Q: How does an antibody grip a surface where exposed phenylalanine and methionine side chains lie among charges of both signs? That is the problem posed by this site on a predicted nucleic-acid-binding protein (DUF448 domain) from Campylobacter.

The target sequence is: MNKFHKPIRMCVVCKGRFFQKELFKFGSINGEITPNPKNIRSFYICNECINKDKKDLKKPLSRFSKNSVNLKEMLANG

The starting antibody Fv is: VH: QVQLVQSGAEVKKPGSSVKVSCKASGGTYNYYLVHWVRQAPGQGLEWMGIISMTSGDTYYNQRFKGRVTITADESTSTAYMELSSLRSEDTAVYYCAREDTGYGAPTAMSVWGQGTLVTVSS VL: DIVMTQTPLSLSVTPGQPASISCRSSQSLLDDTGETLLHWYLQKPGQSPQLLIYEVSNRESGVPDRFSGSGSGTDFTLKISRVEAEDVGVYYCMQSVDLPVTFGQGTKLEIK

The two are predicted to dock like this:
Amino acid sequence: MNKFHKPIRMCVVCKGRFFQKELFKFGSINGEITPNPKNIRSFYICNECINKDKKDLKKPLSRFSKNSVNLKEMLANG
Amino acid sequence: QVQLVQSGAEVKKPGSSVKVSCKASGGTYNYYLVHWVRQAPGQGLEWMGIISMTSGDTYYNQRFKGRVTITADESTSTAYMELSSLRSEDTAVYYCAREDTGYGAPTAMSVWGQGTLVTVSS
Amino acid sequence: DIVMTQTPLSLSVTPGQPASISCRSSQSLLDDTGETLLHWYLQKPGQSPQLLIYEVSNRESGVPDRFSGSGSGTDFTLKISRVEAEDVGVYYCMQSVDLPVTFGQGTKLEIK
């Protein structure tokens, strides 16, 4: 079985488990979060958590980003 | 408090199918997963599959080789498990179990139905 | 599939004495977010399973503090500091890091 194709993933913000199709995919390069990464390890965030304010996302995303981010804006620009 | 209420016990002949329902009641609506687990008499727990109540996406344990179909009706908060081509070794108690996906919720089946005994005999 | 192996399979304990149940997995239960997805269930006689401990060491709401979980990697332990009559039943470990979800064989706890 291909370990990189798992049907259920954990949202890194709320720790809830969702089917991968229900989640938004991100990566981190040099402390900058990027949507839909290629050739780097991905992490996933659920729809409810995408809509959280930057202050509520700071702690959960601290291992991926140096700064607070607005994930909804990031996806709109991506 | 959320409760899961399952349909009643069934007696089935070999070769037939059974469909067990699992209705969630009480509590507030959240996104969640429903697992199905069975237990043959005197035996341990065997995981059968899982469904997302919001997307309808499923994943099945390959040990059942396509005999299991899990569906959901989000509007009634009800999940269904159908097991086809029944054999005597399918005699078991069938449980549904809910895994919440909200913040702080366990990444585990935290609420279980009461179980549905399915007896397969000729 | 991840194989979950419990020891012992049966345990007879004098009330008030401690009990310890071991669970070993065939591979790491650490997920991508850094959580270890190992859980413990109790099935009391005639009842559905109930969640006791989730993610190694977190007690589910309503579970007495005499229950504790520990471990890492592939080796995990459930401890009951003082066994009471209501603790009888079958204890299962379970992993949820990979599908299919898998359980240990169960450990039957009895009072002697």

A: It has to cover the greasy groups while leaving nearby charges with partners or water. Every structure and effect on binding described here is computed, not measured. Numbering runs sequentially along each chain, without an antibody scheme.

Q: The first trial is heavy D57E, in CDR-H2. What happens?

A: Heavy Asp57 rests against target Phe19 and Lys21, forming a salt bridge with the lysine. The swap gives a better predicted binder, which becomes the incumbent, the design that later swaps build on and are compared with. Glutamate keeps the bridge and the Phe19 contact, while heavy Tyr31 gains packing and a hydrogen bond with target Glu22. The longer acid may let the loops settle more comfortably.

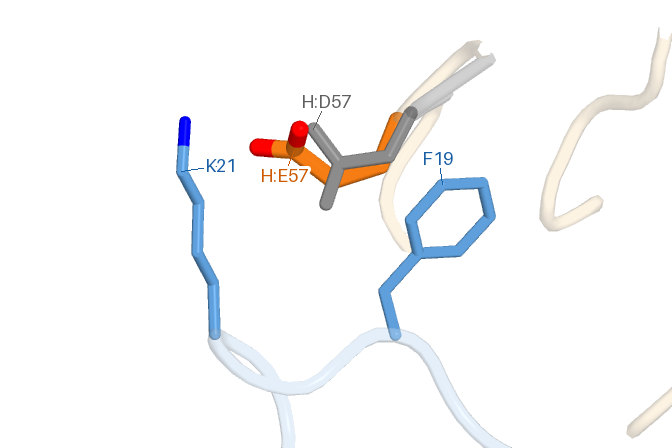
Heavy D57E is shown with the old side chain in gray, the new one in orange, and target Phe19 and Lys21 in blue. The close-ups each come from a single predicted structure, whose polar contacts are dashed; only those that persist from model to model count as bonds in the text.

Q: What about heavy S52D, in the same loop?

A: Heavy Ser52 touches target Phe19 and hydrogen-bonds to target Glu22. Computed binding goes down sharply. No reliable pose emerges, but an acid in place of the hydroxyl would plausibly repel Glu22.

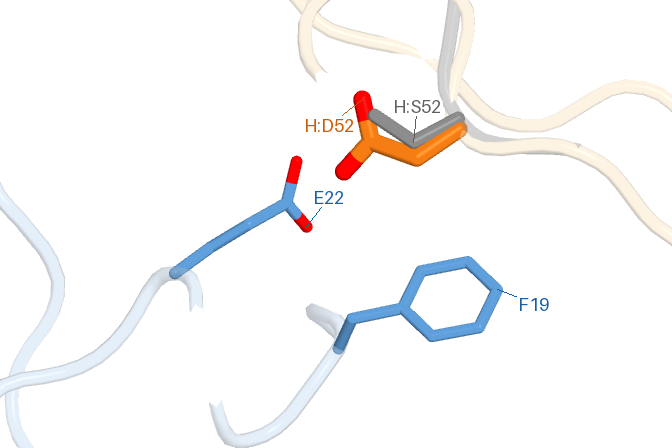
Heavy S52D is overlaid on the earlier design's pose, beside target Phe19 and Glu22.

Q: And heavy G104A, in CDR-H3?

A: Heavy Gly104 only grazes target Cys14. The alanine variant is a far poorer predicted binder and cannot be placed with confidence. So faint a contact explains little; perhaps the loop needs glycine's backbone freedom or lacks room for a methyl group.

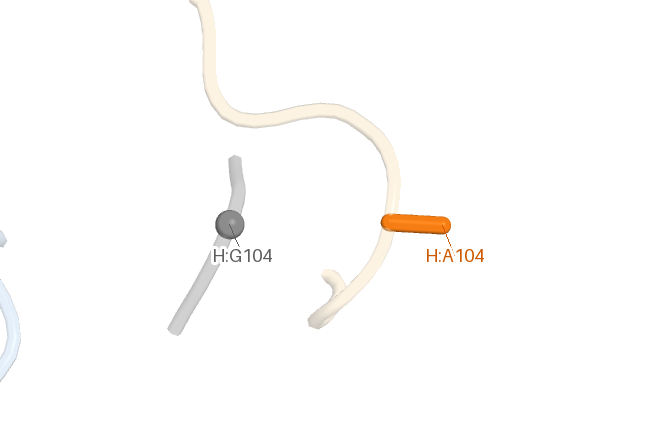
Heavy G104A is overlaid on the earlier design's pose, with no target residue near enough to draw.

Q: What does heavy T101G do?

A: Heavy Thr101, also in CDR-H3, lies along target strand residues Gly16, Arg17 and Phe18. Computed binding goes down. Glycine merely brushes these and target Cys14, although heavy Glu57 gains packing against target Lys21. Lost coverage of the strand may be the cost in this incumbent.

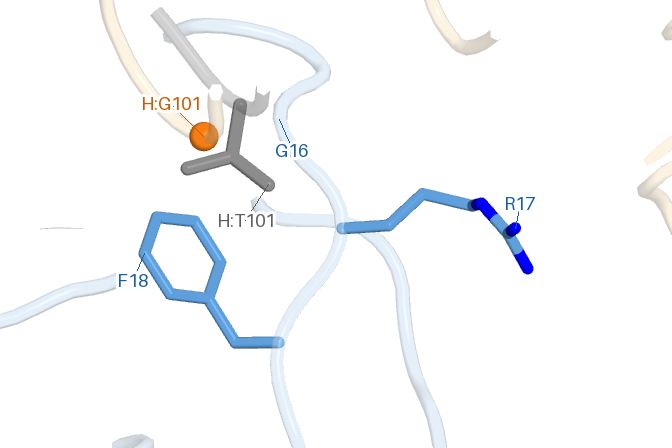
Heavy T101G is shown with target Gly16, Arg17 and Phe18.

Q: How does the pair heavy Y31L/E57R fare?

A: Heavy Tyr31, in CDR-H1, contacts target Phe18 and hydrogen-bonds to target Glu22; heavy Glu57 meets target Phe19 and pairs with target Lys21. The result is a much poorer predicted binder, with no trustworthy pose. Arginine facing lysine suggests repulsion, but neither swap can be blamed alone.

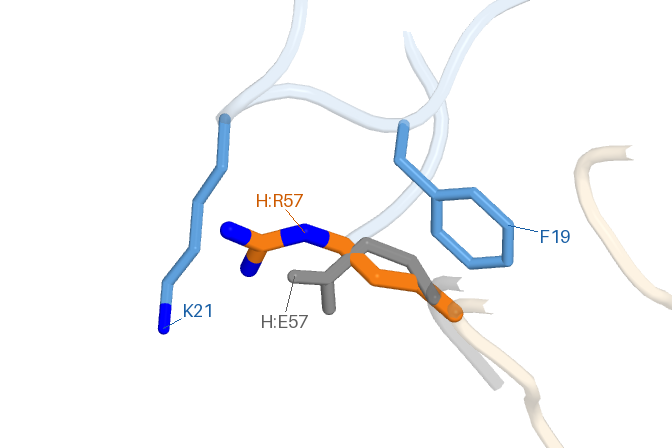
Heavy E57R is shown with target Phe19 and Lys21.

Q: What comes of heavy S55A?

A: Heavy Ser55, in CDR-H2, sits against target Glu22 and hydrogen-bonds to it. Computed binding drops steeply, and the pose is uncertain. Since alanine lacks only the hydroxyl, that hydrogen bond probably matters a great deal.

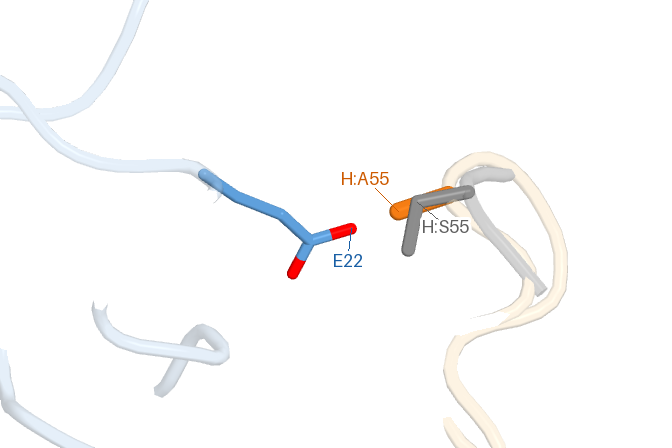
Heavy S55A is overlaid on the earlier design's pose, beside target Glu22.

Q: What about light T33F, in CDR-L1?

A: Light Thr33 leans on target Met10. Phenylalanine makes a poorer predicted binder. The ring reaches target Val12 and Phe43 instead, and heavy Glu57 gains packing with target Lys21. However, light Asp32 loses its salt bridge to target Arg9, and heavy Tyr31 loses hold of target Glu22. The bulk seems to shift the wider interface.

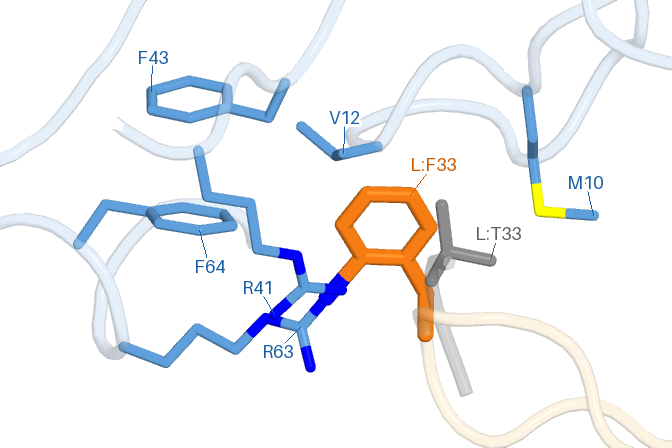
Light T33F is shown with target Met10, Val12, Arg41, Phe43, Arg63 and Phe64.

Q: And heavy S52K?

A: The incumbent still has heavy Ser52 against target Phe19 and bonded to target Glu22. With lysine, computed binding goes far down, leaving no dependable pose. Its charge complements Glu22, so its length is the likelier trouble.

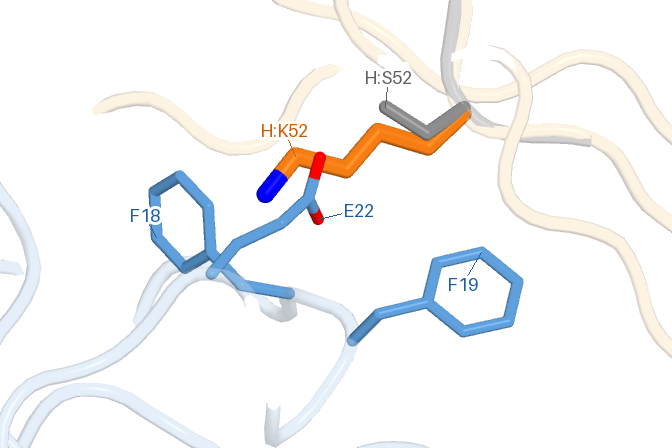
Heavy S52K is overlaid on the earlier design's pose, beside target Phe18, Phe19 and Glu22.

Q: What happens with heavy Y31R?

A: Heavy Tyr31 touches target Phe18 and Glu22, hydrogen-bonding to the latter. This variant is a better predicted binder, so the swap joins heavy D57E in the incumbent. The arginine has no consistent target partner in this model, so the contacts do not explain the gain.

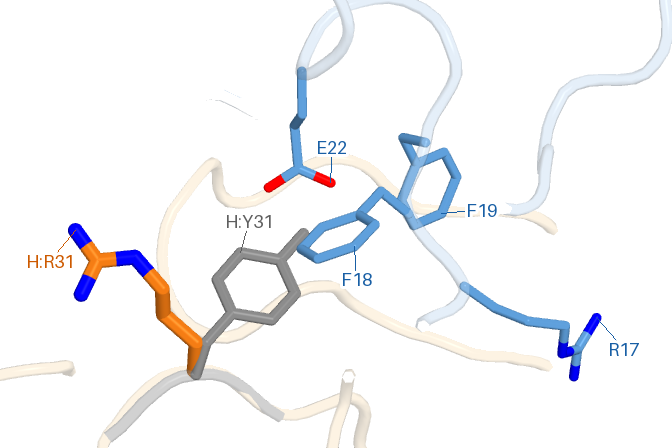
Heavy Y31R is shown with target Arg17, Phe18, Phe19 and Glu22.

Q: How does heavy T101G behave on this incumbent?

A: Heavy Thr101 again covers target Gly16, Arg17 and Phe18. This time computed binding is about unchanged, and threonine stays. Glycine just skims Gly16, so the value of threonine's packing apparently depends on the surrounding sequence.

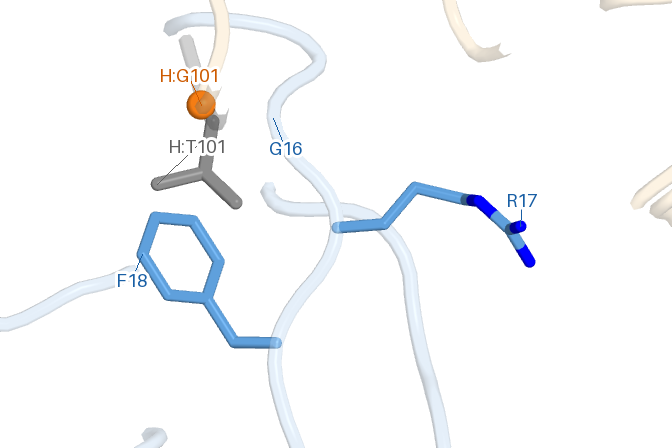
Heavy T101G appears beside target Gly16, Arg17 and Phe18.

Q: What about heavy S52N?

A: This replaces the serine that contacts target Phe19 and hydrogen-bonds to target Glu22. It yields a far poorer predicted binder. Asparagine keeps both interactions and also presses against Glu22, so lost contacts are not the explanation. Taken with aspartate and lysine, it suggests that only a very small side chain fits comfortably.

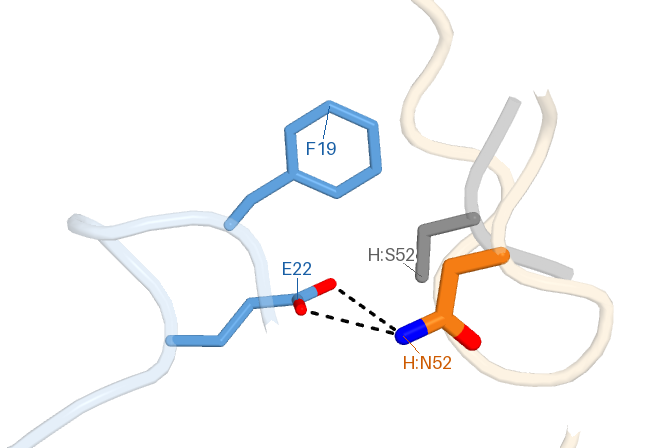
Heavy S52N is shown with target Phe19 and Glu22.

Q: What does heavy Y29H/T101Q do?

A: Heavy Tyr29, in CDR-H1, has no stable target contact, while heavy Thr101 lies over target Gly16, Arg17 and Phe18. Computed binding goes up, and both swaps enter the incumbent. Heavy His29 also lacks a steady partner, but heavy Gln101 hydrogen-bonds to the backbone of target Arg17 and still touches Phe18. An amide suits exposed strand backbone, which could explain the gain, though this trial cannot separate the swaps.

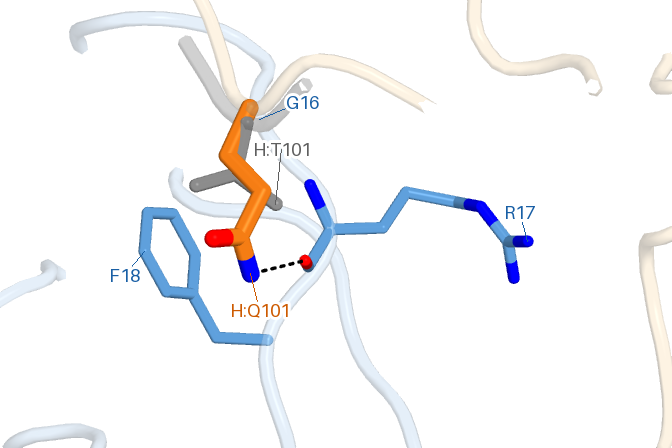
Heavy T101Q is shown with target Gly16, Arg17 and Phe18.

Q: And heavy Y103E, in CDR-H3?

A: Heavy Tyr103 nestles against target Cys14, Glu48 and Lys52, with a backbone-to-backbone hydrogen bond to Cys14 and a further hydrogen bond to Glu48. Computed binding holds roughly level, so tyrosine stays. Glutamate still touches Cys14 and forms a salt bridge with Lys52, while heavy Thr54 gains a hydrogen bond to target Glu22. The new interactions may offset those lost.

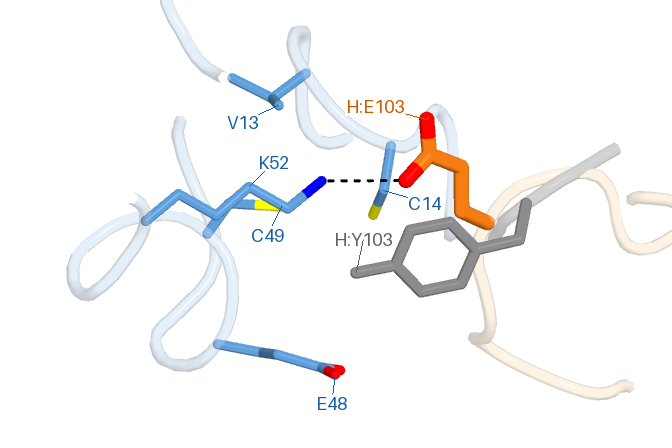
Heavy Y103E is shown with target Val13, Cys14, Glu48, Cys49 and Lys52.

Q: How does light L37I fare?

A: Light Leu37, in CDR-L1, lies against target Met10. The variant is a comparable predicted binder and is not kept. Isoleucine scarcely reaches Met10, but light Ser96 gains a hydrogen bond to target Arg17, possibly compensating.

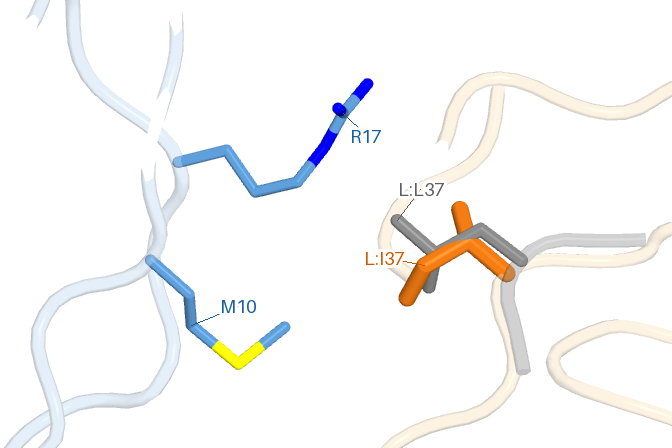
Light L37I is shown with target Met10 and Arg17.

Q: What about heavy Y59F?

A: Heavy Tyr59, in CDR-H2, contacts target Pro7 and Phe19. Computed binding barely moves, and the incumbent stands. Phenylalanine retains only the Phe19 contact, suggesting that the hydroxyl and the Pro7 contact add little.

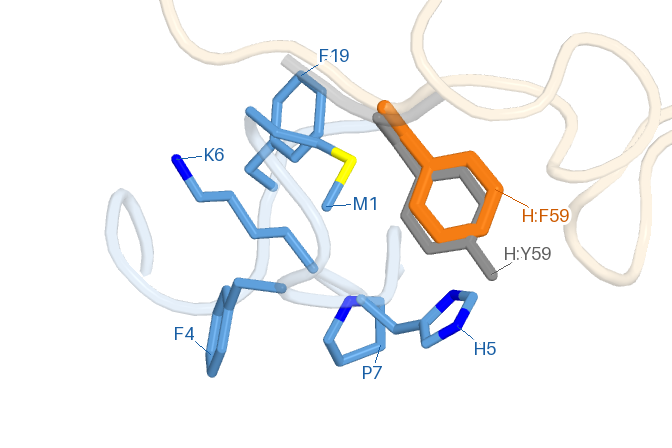
Heavy Y59F is shown with target Met1, Phe4, His5, Lys6, Pro7 and Phe19.

Q: Which design is best overall?

A: The one carrying heavy Y29H/Y31R/D57E/T101Q. It is a far better predicted binder than the start, with an interface modelled at moderate confidence. In this model, heavy Arg31 does reach the target, touching Phe18 and forming a salt bridge with Glu48.

Its sequence is: VH: QVQLVQSGAEVKKPGSSVKVSCKASGGTHNRYLVHWVRQAPGQGLEWMGIISMTSGETYYNQRFKGRVTITADESTSTAYMELSSLRSEDTAVYYCAREDQGYGAPTAMSVWGQGTLVTVSS VL: DIVMTQTPLSLSVTPGQPASISCRSSQSLLDDTGETLLHWYLQKPGQSPQLLIYEVSNRESGVPDRFSGSGSGTDFTLKISRVEAEDVGVYYCMQSVDLPVTFGQGTKLEIK

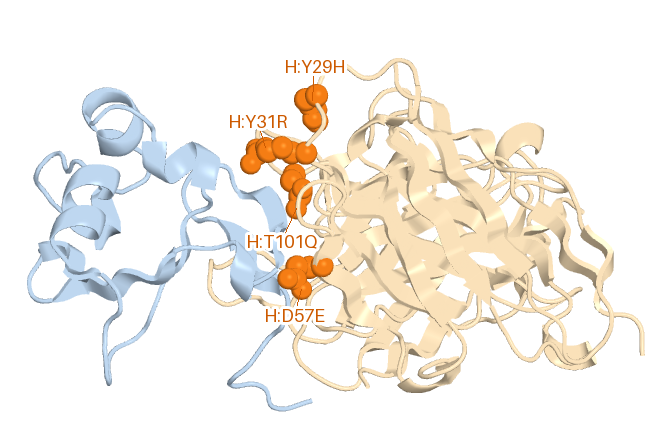
The whole final complex shows the target in pale blue, the binder in pale orange, and the side chains of heavy Y29H/Y31R/D57E/T101Q as orange spheres.

Q: So what does this target want from a binder?

A: The predictions favor small hydroxyl side chains at heavy 52 and 55 for target Glu22, glutamate at heavy 57 for target Lys21, and glycine at heavy 104. They prefer arginine to tyrosine at heavy 31, and favor heavy Gln101 along the target strand, at least alongside heavy His29. Either aromatic ring tried at heavy 59 covers target Phe19, and heavy 103 accepts tyrosine or glutamate. Light Thr33 and Leu37 cover target Met10, and heavy Glu99 pairs with target Arg17, though no trial tests that bridge.

They disfavor enlarging heavy 52 or 104, removing the hydroxyl at heavy 55, and putting a bulky ring at light 33. A positive charge at heavy 57 is also suspect, though it appears only in a paired swap.